# Substitutions at the interface of a nanobody designed against CRRSP14

The starting design is a 124-residue nanobody (VHH) that has no reliably predicted position on its target, the putative cysteine-rich repeat secretory protein 14 (CRRSP14) of Arabidopsis thaliana. All structures and binding effects described here are computed, and none has been measured in an experiment.

Target sequence: LNMNNPYLYHKCSANQGEYKLGSLYKKSLDSGIQQLSKDNEVFRGGFVYMDHTDPNGTLRVYITFQCRGDIYGSHCRSCFATARAELFKRCPRDKAAIIWYDQCFLEFSSISTGGKINYDDNICIDTARARPNAKTHTGDDSVLEFLRLFENLTNIAVTKRNNFVKDVEKPALYAAGEKRFGNKKIYVMVQCTHDLTPRACVECVNHNVRQFQDCYEDKPVGLKKGARVLGRSCNFRFERYPFVNAKTSPNYLKF

Starting nanobody: QVQLQESGGGLVQAGGSLRLSCTTSGFTFSYYAFSWFRQAPGEEREFVGAISFLGERTDYADSVKGRFTISRDNAKNTFYLQMNSLKTEDTAVYYCAADRQFYFWYESSRYDYWGQGTQVTVSS

Residues are numbered sequentially along each chain, without an antibody numbering scheme. Each round alters the parent sequence, meaning the best design up to that point, and is judged against it.

## Round 1: Q101T and F102N

For the variant carrying Q101T and F102N in CDR3, we expect weaker binding than for the parent sequence. Neither design can be placed on the target with confidence, so no contacts explain the difference. Exchanging an aromatic ring for a small amide may remove useful nonpolar surface, but this round cannot separate the two substitutions. Neither is kept.

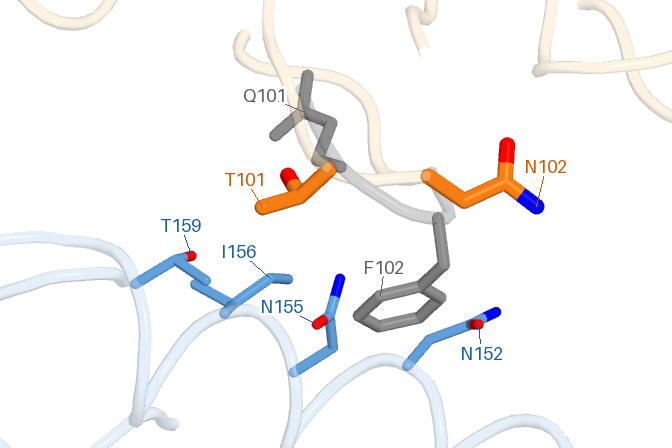
Q101T and F102N near target N152, N155, I156 and T159, with the old binder laid onto the new pose, old side chains in gray, new ones in orange and target residues in blue. These views use one predicted model apiece and draw its polar contacts as dashes; the text follows the consensus of the predictions, so the two can differ.

## Round 2: Q101T

Introduced alone, Q101T is predicted to be a roughly neutral change for binding. Whereas the glutamine has no assignable partner, the shorter threonine rests against target N206 and forms a hydrogen bond with it. This brings no clear advantage, and the parent sequence stays. The result does suggest that F102N, alone or in combination, is the liability in round 1.

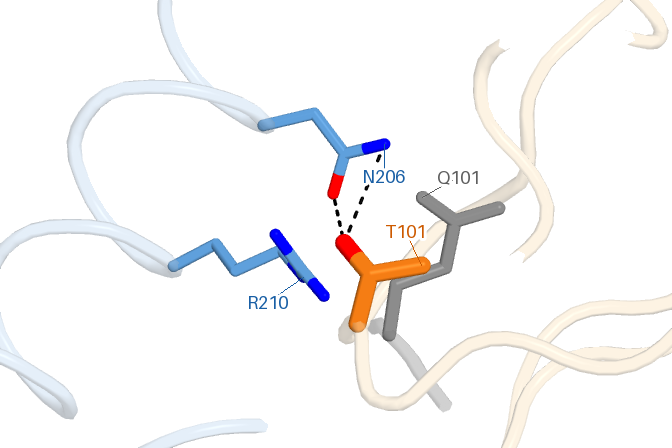
Q101T beside target N206 and R210.

## Round 3: D99L and F102S

After D99L and F102S, both in CDR3, the nanobody is predicted to bind more loosely. One substitution removes a negative charge and the other replaces an aromatic ring with a small polar group. The pose remains uncertain, so the loss cannot be traced to a contact or to either position. Both substitutions are dropped.

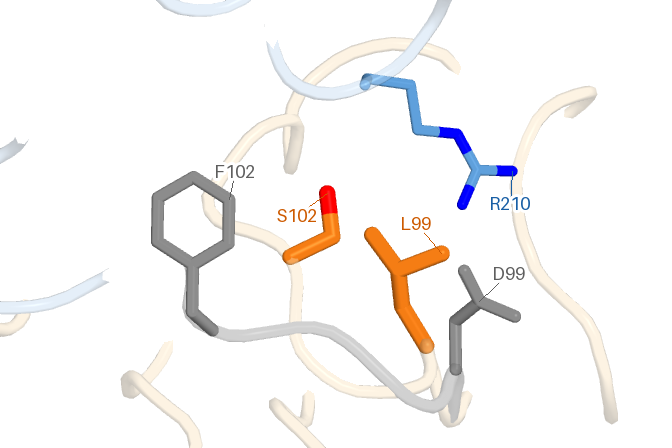
D99L and F102S with target R210, the old binder laid onto the new pose.

## Round 4: Q101S and F102Y

Once Q101S and F102Y are introduced, binding is expected to increase greatly relative to the parent sequence. The nanobody now takes a defined position against a helical surface. Its Y102 lies against target L147, F150, E151, N206 and V209 and forms a hydrogen bond with T154, while its S101 only grazes target N206.

Tyrosine plausibly suits this mixed patch because its ring can cover nonpolar side chains while its hydroxyl meets a polar partner. The contacts point toward Y102 as the larger contributor, although neither substitution is tested alone. Both enter the parent sequence.

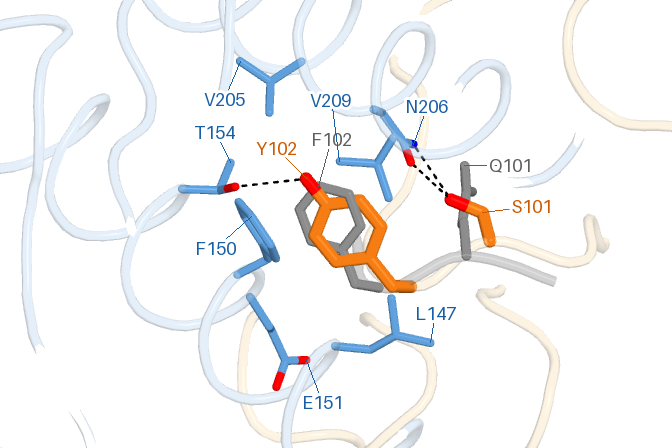
Q101S and F102Y among target L147, F150, E151, T154, V205, N206 and V209.

## Round 5: D99W

For the D99W variant, we expect much weaker binding than for the parent sequence. D99 in CDR3 forms a salt bridge with target R210, and with tryptophan in its place the complex no longer has a dependable pose. The loss of charge pairing is a likely cause, and the bulk of the indole ring may add to it. Aspartate is retained.

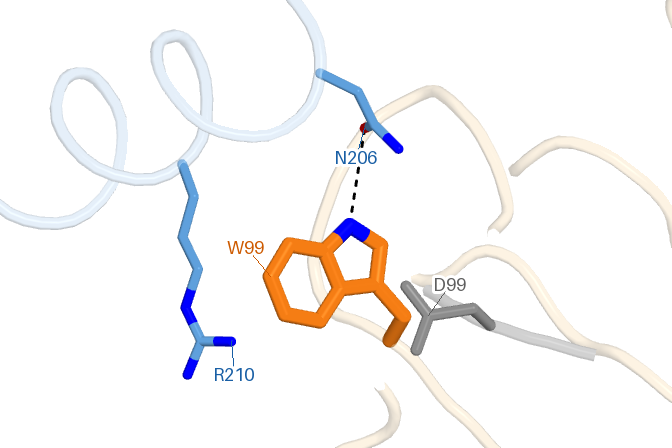
D99W beside target N206 and R210.

## Round 6: R57Q

Introduced into CDR2, R57Q is a predicted improvement for binding. The arginine lies against target E151 and N155 and makes a hydrogen bond to N152. Glutamine preserves these contacts and adds a hydrogen bond to N155, suggesting that a shorter, neutral amide is a good match for the target's asparagines.

The interface also shifts elsewhere. Binder L54 gains packing against target L147 and E151 and a backbone hydrogen bond to E151, while binder Y102 loses its contacts with E151, T154 and N206. The benefit may therefore be only partly local. R57Q is carried forward.

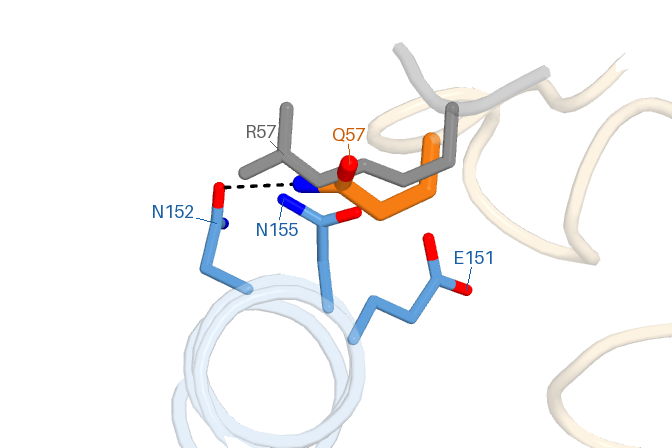
R57Q with target E151, N152 and N155.

## Round 7: D59V

After D59V, the nanobody is predicted to bind far more loosely. D59 in CDR2 forms a salt bridge with target R199, which the nonpolar valine cannot replace, and the variant has no well-defined position on the target. As in round 5, an aspartate paired with a target arginine appears to help hold the nanobody in place. D59 stays.

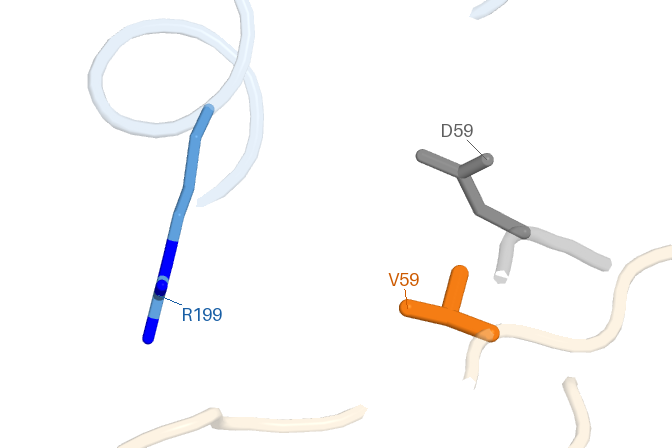
D59V beside target R199.

## Round 8: L54H

With L54H in CDR2, binding is expected to fall sharply relative to the parent sequence. The leucine sits against target L147, R148 and E151, and its backbone makes a hydrogen bond to E151. Histidine engages only R148, through packing and a hydrogen bond.

Nearby, binder E56 loses its salt bridge to target R148 and its contacts with E151. Binder S30 gains contact with target L144, and binder Y31 with D140 and V143. The rigid imidazole ring may fit poorly here and draw the loop away from E151. The substitution is discarded.

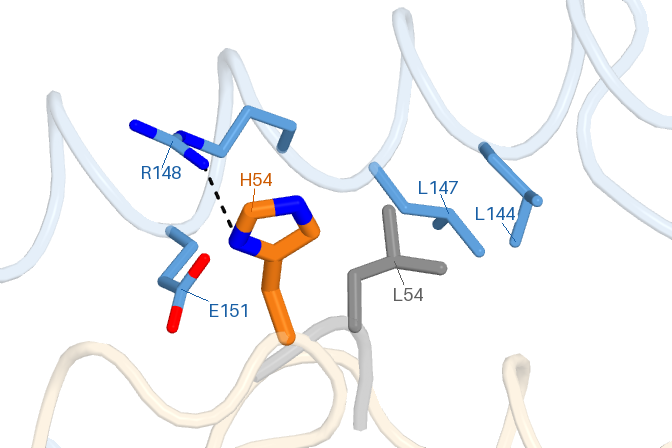
L54H with target L144, L147, R148 and E151.

## Round 9: L54S

For the L54S variant, we expect slightly stronger binding than for the parent sequence. Serine gives up the leucine's packing but forms hydrogen bonds with both target R148 and E151. Binder F53 now settles against those same residues, and binder Y31 meets target L144.

Binder E56 loses the same contacts as in round 8, so their loss alone cannot explain the histidine result. A reading that fits all three side chains is that position 54 should stay in touch with target E151, as leucine and serine do. The smaller serine may also leave room for its aromatic neighbour. L54S joins the parent sequence.

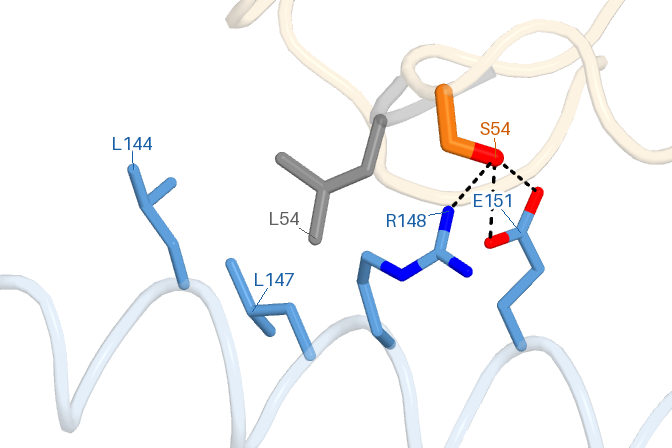
L54S with target L144, L147, R148 and E151.

## Round 10: F53L

Introduced into CDR2, F53L is a slight setback for predicted binding. The phenylalanine rests on target L147, R148 and E151, whereas leucine makes only glancing contact with L144, L147 and E151. A broad ring probably covers this surface, including the aliphatic stems of the charged residues, more effectively.

Binder S101 also loses a hydrogen bond to target N206. New backbone hydrogen bonds, from binder S54 to target E151 and binder Y103 to target N206, may soften the cost. F53 is retained.

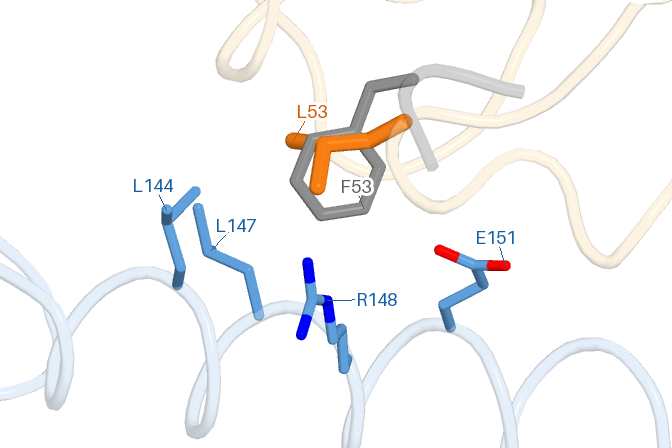
F53L with target L144, L147, R148 and E151.

## Round 11: Y102H

After Y102H, the modelled nanobody binds much more loosely. In the current parent sequence, Y102 again has the contacts seen in round 4, bridging target L147, F150, E151, N206 and V209 and hydrogen bonding to T154. Histidine touches only L144 and L147, and its smaller, more polar ring seems unable to fill the same site.

The disturbance spreads, with binder F53, Q57 and S101 losing contacts to target E151, N155 and N206, respectively. Binder D62 gains a salt bridge to target R199, but binder E56 approaches the like charge of target E151. Tyrosine stays.

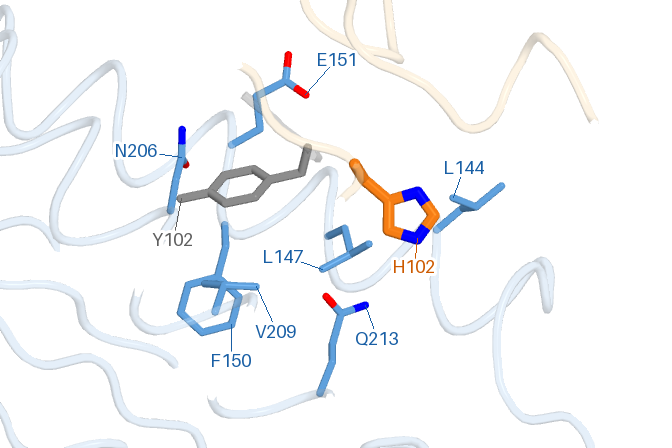
Y102H among target L144, L147, F150, E151, N206, V209 and Q213.

## Round 12: S101R

Once S101R is made in CDR3, binding is expected to drop steeply relative to the parent sequence. The serine forms a hydrogen bond with target N206, while the arginine variant cannot be positioned reliably. A long, positive side chain may be crowded here or repelled by target R210, though no contacts are available to confirm either explanation. S101 is kept.

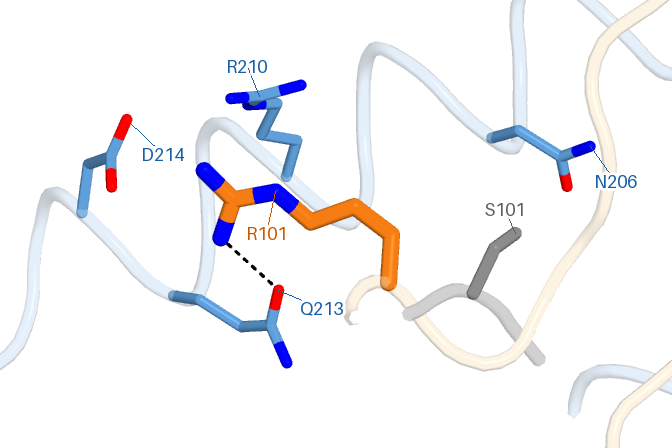
S101R with target N206, R210, Q213 and D214.

## Round 13: Q57I and Y102L

For the variant combining Q57I in CDR2 with Y102L in CDR3, we expect far weaker binding than for the parent sequence. Isoleucine keeps the glutamine's contact with target E151 but loses N155. Leucine still lies against target L147, F150, E151 and V209, but lacks the tyrosine's hydrogen bond to T154 and meets N206 through a backbone hydrogen bond instead of packing.

Further away, binder D59 and Y60 lose their bonds to target R199. Both substitutions remove polar groups from a partly polar interface, and either could be responsible. Neither is adopted.

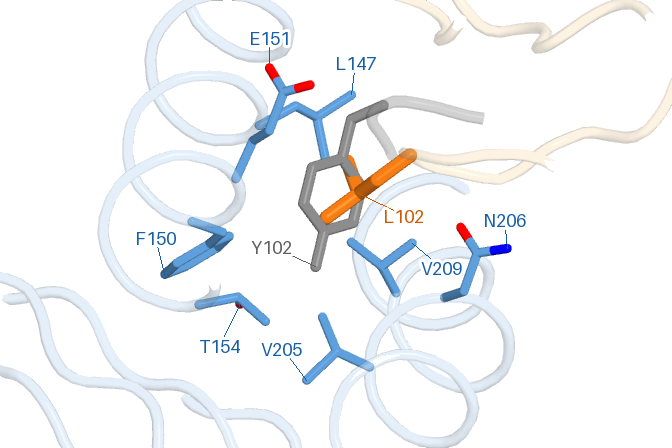
Y102L among target L147, F150, E151, T154, V205, N206 and V209.

## Round 14: Y31T

Introduced into CDR1, Y31T is a large setback for predicted binding. The tyrosine leans on target L144, which the shorter threonine scarcely reaches. Binder D59 and Y60 again lose their bonds to target R199, while binder R100 gains a salt bridge to target D214 and binder Y103 gains contact with N206.

The local change seems too small to explain so large an effect, and the distant changes suggest that Y31 helps orient the whole nanobody. It is retained.

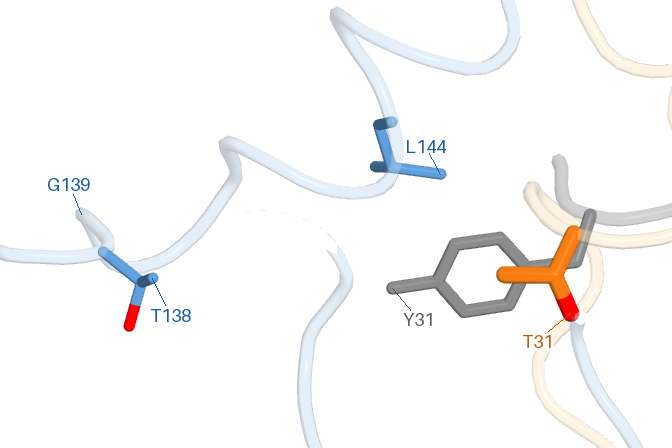
Y31T with target T138, G139 and L144.

## The design with L54S, R57Q, Q101S and F102Y

The best design overall is the parent sequence established in round 9. It is predicted to bind far better than the starting design, and its interface is modelled with moderate confidence.

Final nanobody: QVQLQESGGGLVQAGGSLRLSCTTSGFTFSYYAFSWFRQAPGEEREFVGAISFSGEQTDYADSVKGRFTISRDNAKNTFYLQMNSLKTEDTAVYYCAADRSYYFWYESSRYDYWGQGTQVTVSS

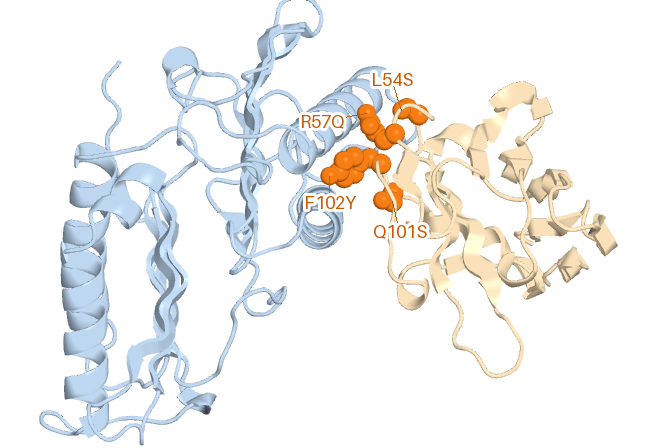
The whole final complex, with the target in pale blue, the binder in pale orange and the side chains that differ from the start as orange spheres.

## What the predictions favor against CRRSP14

At the centre of this largely helical site, the predictions favor tyrosine at binder position 102, where it covers target L147, F150 and V209 and hydrogen bonds to T154. Beside it, position 101 suits a small hydroxyl side chain that can reach target N206. Binder residues 103 to 107 and R110 extend the interface, notably over target V202, E203, N206 and H207, although their preferences are untested.

Around this centre, the favored binder has aspartates at 59 and 99 to pair with target R199 and R210. It has aromatic rings at 31, against target L144, and less critically at 53, against L147, R148 and E151. Near target E151, glutamine is preferred to arginine at 57, and serine narrowly to leucine at 54.

The predictions argue against hydrophobic replacements for either aspartate, smaller side chains at 31 or 102, histidine at 54 and arginine at 101. They also favor judging each substitution across the whole interface, since a contact gained locally can come with others lost some distance away.